A lone arginine stands out on this face of a pentatricopeptide repeat-containing protein from Poales, as the only charged side chain in a largely helical site. The binder is a 75-residue miniprotein that meets it with its first and third helices.

Target: MLRFGTQLHARISKNGLYASNTFVCNSFISLYANCGLTDESEQVFHEMPKRDVISWNSVIQGLGQNGCSRKALEIAETALDSNVCNENTFIAILTSCSHAGLVVEGLNYFNLMSQKYGIEPKLDHYICAIDMLGRAGRLQQAYDLLRRMPFAADSVAWSTLLNACLIHKNITEGRSAAREL

Starting binder: SMTLEEAKNEYYRIVAILVNWMIQLMNMEPAGGEAAKKSPAYKALERKINKLVGRYYDIDELYVRLKAEDEAANA

Computed backbone of the complex, before any changes:
Amino acid sequence: MLRFGTQLHARISKNGLYASNTFVCNSFISLYANCGLTDESEQVFHEMPKRDVISWNSVIQGLGQNGCSRKALEIAETALDSNVCNENTFIAILTSCSHAGLVVEGLNYFNLMSQKYGIEPKLDHYICAIDMLGRAGRLQQAYDLLRRMPFAADSVAWSTLLNACLIHKNITEGRSAAREL
Amino acid sequence: SMTLEEAKNEYYRIVAILVNWMIQLMNMEPAGGEAAKKSPAYKALERKINKLVGRYYDIDELYVRLKAEDEAANA
Repeated sequence: MLRFGTQLHARISKNGLYASNTFVCNSFISLYANCGLTDESEQVFHEMPKRDVISWNSVIQGLGQNGCSRKALEIAETALDSNVCNENTFIAILTSCSHAGLVVEGLNYFNLMSQKYGIEPKLDHYICAIDMLGRAGRLQQAYDLLRRMPFAADSVAWSTLLNACLIHKNITEGRSAAREL
Repeated sequence: SMTLEEAKNEYYRIVAILVNWMIQLMNMEPAGGEAAKKSPAYKALERKINKLVGRYYDIDELYVRLKAEDEAANA
């Protein structure tokens, strides 16, 4: 798949078609990121003449998923400063913080999304924040957040907490999460 | 009777769909390893990709021809 993907990328570039279509460029950002080729993914992002919010979200998410969370957040700050952001931008930011254990930064972004950018956190944002707290071993905070969120917790939310409890061997929160499954 | 602009738009559409389906196929592989390649869902998507690759080669050939004709007309 990657070999054919790189052949497609090369062919459309030689035909002069590549740079004029944001959707196609965004697809290649995601392709390279899914293959762990973060340099190639970033190169697509920086070479494209016109970026939309999907372009920014794709490169942020790709960097964060590939262990380049600090670079992902640097790019995210540029997007936020340019007001090129939506709810999915904050998903990409929070998942990047979660992967890097950047709990203080992630909680700050979580609070800023409504306070500064007028974007109300949805269930997926709460699940990302719960996962971030859980991965960092802050299981009581994760549990408290899950209980306080203005959404009915689904099986994904409780499974996220349960998994963190199993990894960190927290019996009290783990028993509560297992009861809800 | 497809115009250069129509061929260009179809080219973009086919490439975007191919890349998206390839990402989906790759995401099945890590989740299930070699066993995932035997699932009906994986094989169905692989067949769709292979069929669309044929259409990609057709549109690529058409686009190259139409672009050359357009350049000759504007020389």

All structures and binding effects described here come from computation rather than experiment. Each trial alters the baseline, the best design so far.

## Trial 1: Position 19

The change p.Val19Met replaces a first-helix valine that rests against the target's Ser27, Phe28 and Leu31. Introduce it and what you get is a steep decline in predicted binding. No reliable bound arrangement emerges, perhaps because a long, flexible side chain fits this spot poorly.

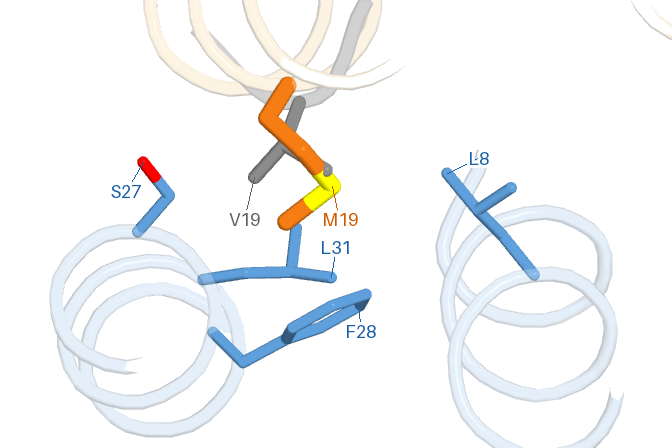
The change p.Val19Met near target Leu8, Ser27, Phe28 and Leu31, with the old side chain gray, the new one orange and target residues blue. These views use one predicted model apiece and draw its polar contacts as dashes; only those that persist from model to model count as bonds in the text.

## Trial 2: Position 60

In the third helix, p.Asp60Ser replaces an aspartate that forms a salt bridge with target Arg11 and a hydrogen bond with Asn15. The verdict is greatly reduced predicted binding. The complex cannot be modelled with confidence. Short, neutral serine cannot pair with the arginine's charge, which is the likely cause.

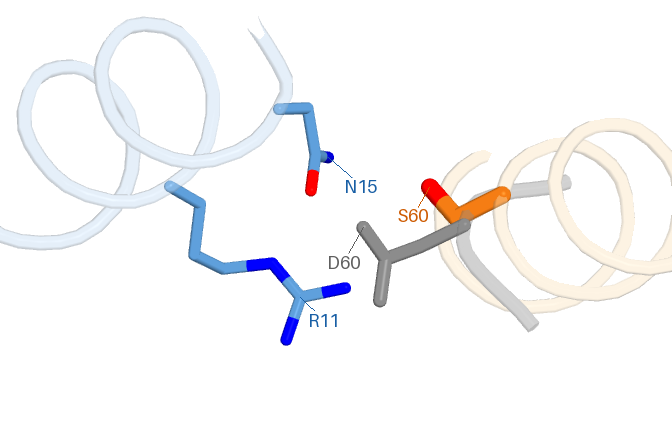
The change p.Asp60Ser beside target Arg11 and Asn15.

## Trial 3: Position 8

The change p.Lys8Trp alters a first-helix lysine lying against target Leu17, in a loop. Its computed effect on binding, judged against the baseline, is a reduction. Tryptophan still touches Leu17, but binder Tyr11 loses that leucine and its hydrogen bond to Asn15, while binder Tyr12 loses its bond to Ser20. The bulky ring seems to unsettle its neighbors.

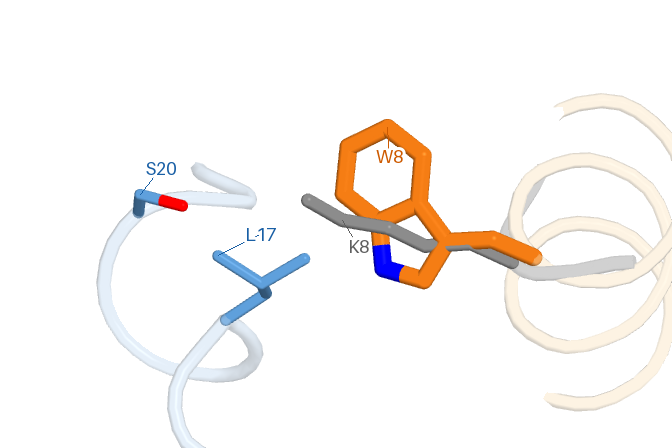
The change p.Lys8Trp beside target Leu17 and Ser20.

## Trial 4: Position 64

The change p.Val64Ala trims a third-helix valine that only grazes target Arg11 and Asn15. The predicted result is neutral, so the baseline stays. Alanine still brushes Arg11, and binder Asp60 loses its hydrogen bond to Asn15 without evident cost. Position 64 appears peripheral.

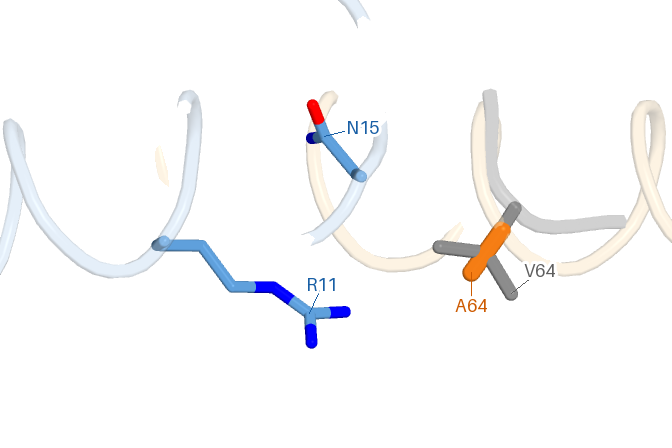
The change p.Val64Ala beside target Arg11 and Asn15.

## Trial 5: Position 16

The change p.Ala16Val enlarges a first-helix alanine that scarcely reaches target Val24 and Ser27. When it is introduced, predicted binding improves, and this design becomes the baseline. Valine settles against target Phe23 and Val24, its added methyl groups probably covering nonpolar surface that alanine left open.

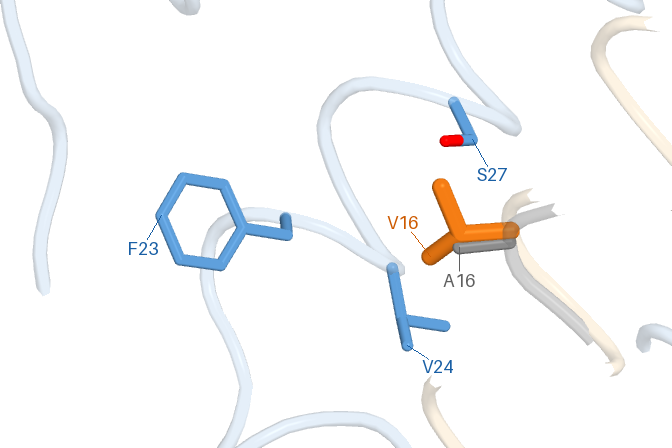
The change p.Ala16Val beside target Phe23, Val24 and Ser27.

## Trial 6: Position 19

With p.Val19Ile, the valine against target Ser27, Phe28 and Leu31 grows by one carbon. What you get is an improvement in predicted binding, and the change is kept. Isoleucine touches Ser27 and Phe28 but no longer Leu31, so the contacts alone do not explain the gain. Unlike methionine, it retains valine's branch near the backbone, which may give a snugger fit.

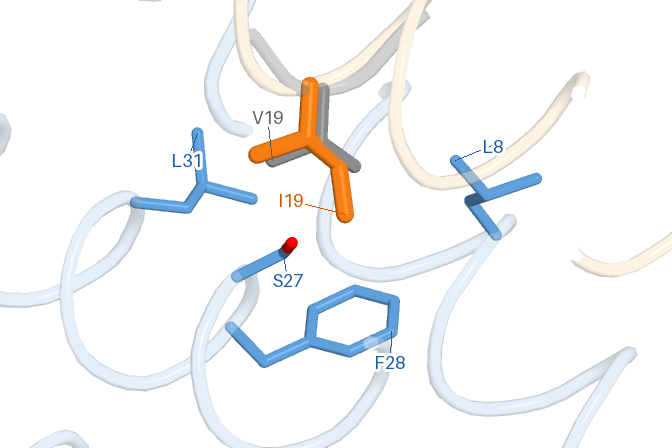
The change p.Val19Ile near target Leu8, Ser27, Phe28 and Leu31.

## Trial 7: Positions 16, 19 and 57

This trial combines p.Val16Ser + p.Ile19Asn + p.Tyr57Arg. Binder Val16 meets target Phe23 and Val24, Ile19 meets Ser27 and Phe28, and Tyr57, in the third helix, skims Phe4. The verdict is sharply reduced predicted binding.

Of its former partners, position 16 keeps only Phe23. Binder Asn19 hydrogen-bonds to Ser27 and touches Phe28 and Leu31, while Arg57 makes no lasting contact. Burying polar groups against nonpolar surface may cost more than the new bond repays, though no single change can be blamed.

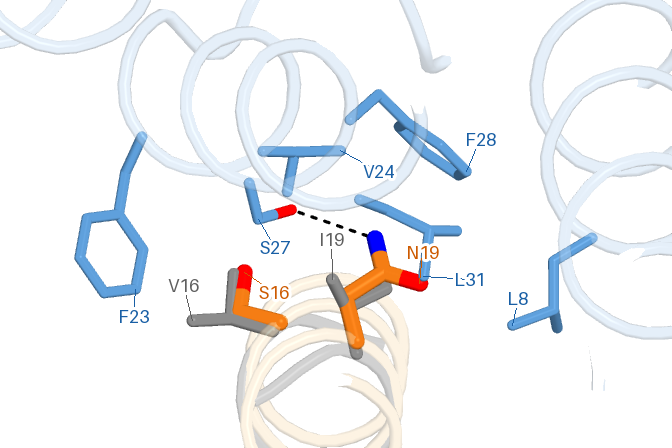
The changes p.Val16Ser + p.Ile19Asn near target Leu8, Phe23, Val24, Ser27, Phe28 and Leu31.

## Trial 8: Positions 12, 19 and 53

Next comes p.Tyr12Leu + p.Ile19Asn + p.Val53Glu. Binder Tyr12, in the first helix, lies against target Ile12, Leu17, Asn21 and Val24, and hydrogen-bonds to Ser20 and the Leu17 backbone. Ile19 meets Ser27 and Phe28, and third-helix Val53 meets Phe4. The computed effect on binding is a reduction.

Leucine preserves the tyrosine's packing but not its hydrogen bonds. Binder Asn19 again bonds to Ser27, and Glu53 still touches Phe4. The missing hydroxyl and the polar residue at 19 are both plausible causes.

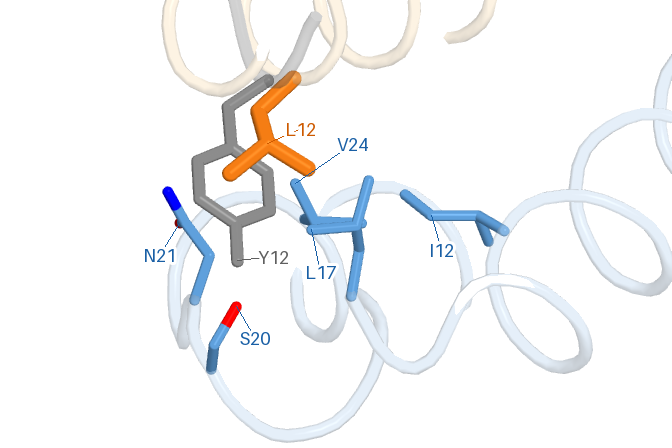
The change p.Tyr12Leu among target Ile12, Leu17, Ser20, Asn21 and Val24.

## Trial 9: Position 60

The change p.Asp60Tyr puts an aromatic ring in place of the aspartate paired with target Arg11 and Asn15. In the prediction, this is a major setback. Tyrosine leans on Arg11, but the salt bridge and hydrogen bond vanish, and binder Tyr11 also loses its bond to Asn15. As serine suggested, the negative charge seems hard to replace.

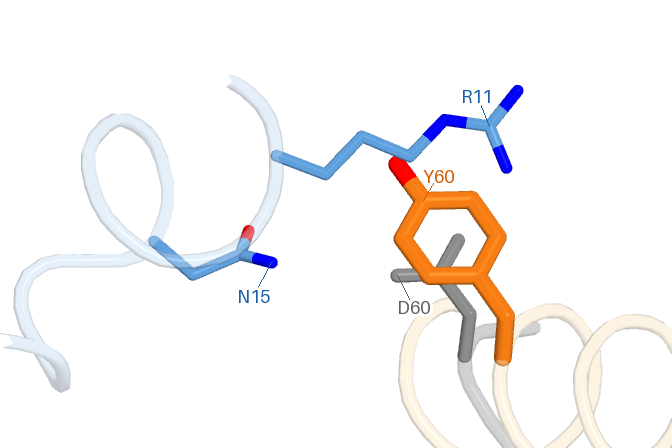
The change p.Asp60Tyr beside target Arg11 and Asn15.

## Trial 10: Positions 17, 53 and 56

In p.Ile17Thr + p.Val53Lys + p.Tyr56Trp, the binder's first-helix Ile17 has no stable target partner, while third-helix Val53 and Tyr56 touch target Phe4 and Leu8, respectively. When these changes are introduced, predicted binding improves, and all three enter the baseline.

Binder Thr17 remains out of contact, and Lys53 stays against Phe4. Trp56 spreads across target Phe4, Gln7, Leu8 and Arg11. Nearby, binder Tyr57 now meets Phe4 and hydrogen-bonds to Gln7, and Ile19 reaches Leu31. Broader aromatic coverage is a plausible explanation, but the tryptophan's share is not isolated.

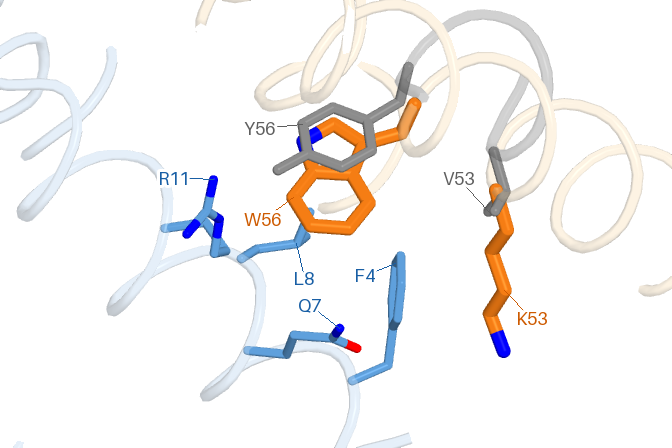
The changes p.Val53Lys + p.Tyr56Trp beside target Phe4, Gln7, Leu8 and Arg11.

## Trial 11: Position 57

The change p.Tyr57Glu removes the ring that now touches target Phe4 and bonds to Gln7. What you get is no real shift in predicted binding, and the baseline stands. Glutamate makes no persistent contact, so the tyrosine's interactions appear dispensable.

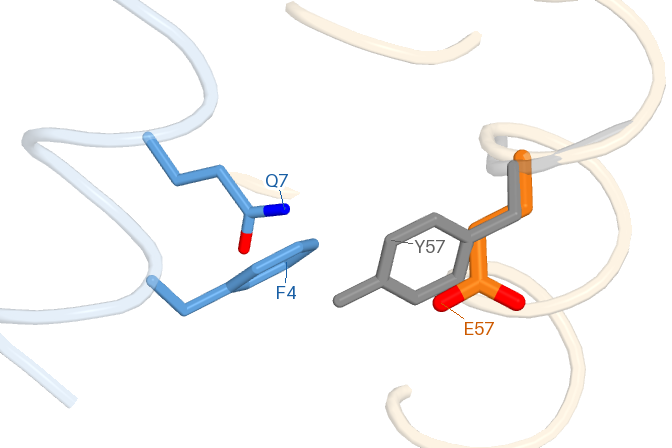
The change p.Tyr57Glu beside target Phe4 and Gln7.

## Trial 12: Position 11

The change p.Tyr11Leu replaces a first-helix tyrosine that rests on target Ile12 and Leu17 and hydrogen-bonds to Asn15. The verdict is reduced predicted binding. Leucine merely brushes Leu17, and binder Val15 loses touch with Ile12. Both the ring's reach and its hydroxyl probably matter.

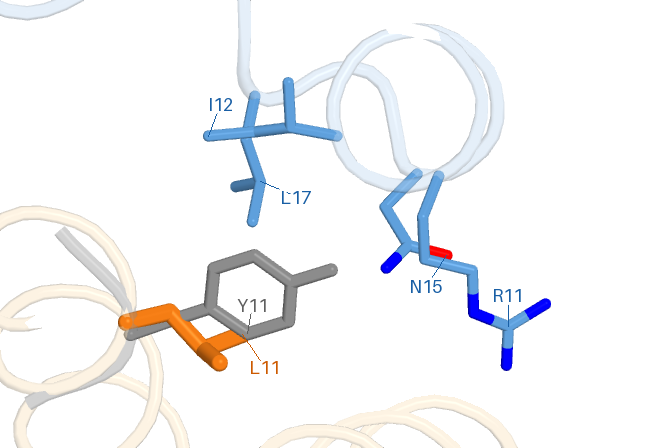
The change p.Tyr11Leu near target Arg11, Ile12, Asn15 and Leu17.

## Trial 13: Position 19

With p.Ile19Lys, a charged side chain replaces the isoleucine against target Ser27, Phe28 and Leu31. The computed effect on binding is a large reduction. Lysine retains only Ser27, and binder Val16 loses Val24. Like methionine, lysine is long and unbranched, and its charge is probably unwelcome on this nonpolar patch.

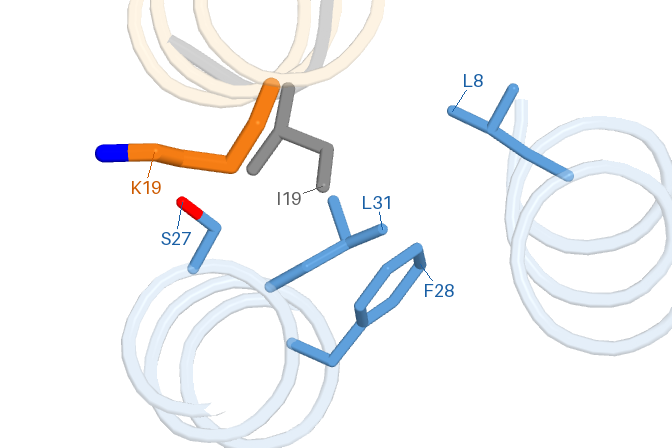
The change p.Ile19Lys near target Leu8, Ser27, Phe28 and Leu31.

## Trial 14: Position 23

The change p.Ile23Val shortens a first-helix isoleucine touching target Ser30, Leu31 and Asn34. The predicted result is neutral, and the baseline keeps isoleucine. Valine holds only Asn34, and binder Ile19 loses Leu31, which suggests that packing at this end of the site has some slack.

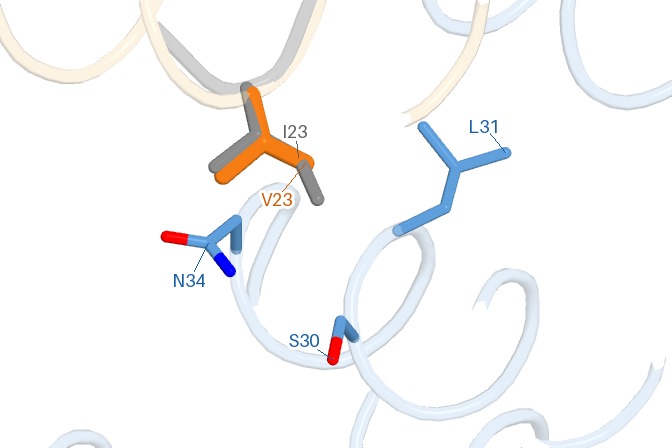
The change p.Ile23Val beside target Ser30, Leu31 and Asn34.

## Trial 15: Positions 16, 23 and 60

This trial combines p.Val16Lys + p.Ile23Leu + p.Asp60Asn. Binder Val16 touches target Val24, Ile23 meets Ser30, Leu31 and Asn34, and Asp60 pairs with Arg11 and Asn15. When the set is introduced, predicted binding is greatly weakened.

Binder Lys16 touches Phe23 instead, Leu23 loses Leu31, and Asn60 keeps the bond to Asn15 but not the salt bridge. The lost charge fits the earlier results at position 60, although the other changes may contribute.

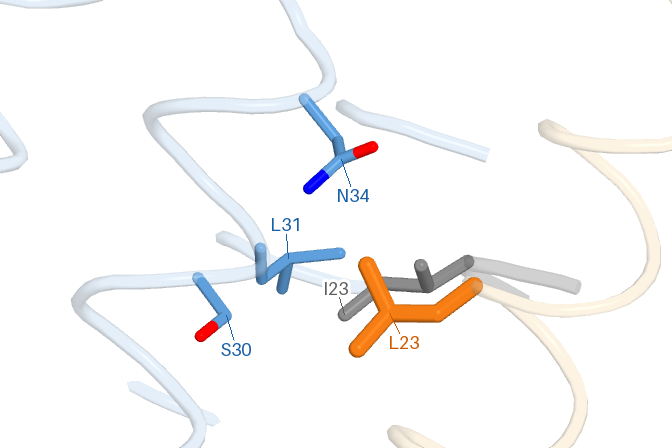
The change p.Ile23Leu beside target Ser30, Leu31 and Asn34.

## What the target wants

The best design is the baseline from trial 10, carrying p.Ala16Val + p.Ile17Thr + p.Val19Ile + p.Val53Lys + p.Tyr56Trp. It is predicted to bind far better than the start, with a confidently modelled interface.

Final binder: SMTLEEAKNEYYRIVVTLINWMIQLMNMEPAGGEAAKKSPAYKALERKINKLKGRWYDIDELYVRLKAEDEAANA

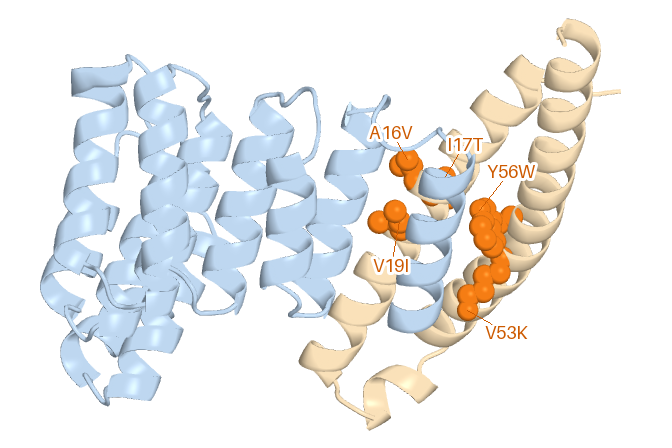
The final complex, with the target pale blue, the binder pale orange and side chains that differ from the start as orange spheres.

The predictions favor aspartate at binder position 60, opposite target Arg11, and compact, branched, nonpolar residues along the first helix: valine at 16 against target Val24, and isoleucine at 19 against Phe28. They favor tyrosine at 11 and, less certainly, at 12, where ring and hydroxyl can engage the target from Ile12 to Val24. Tryptophan at 56, covering target Phe4 through Arg11, is supported only together with Thr17 and Lys53. Binder positions 23, 57 and 64 each tolerate the single change tried.

The predictions argue against removing the charge at 60, placing long or polar side chains at 19, or adding a bulky ring at 8.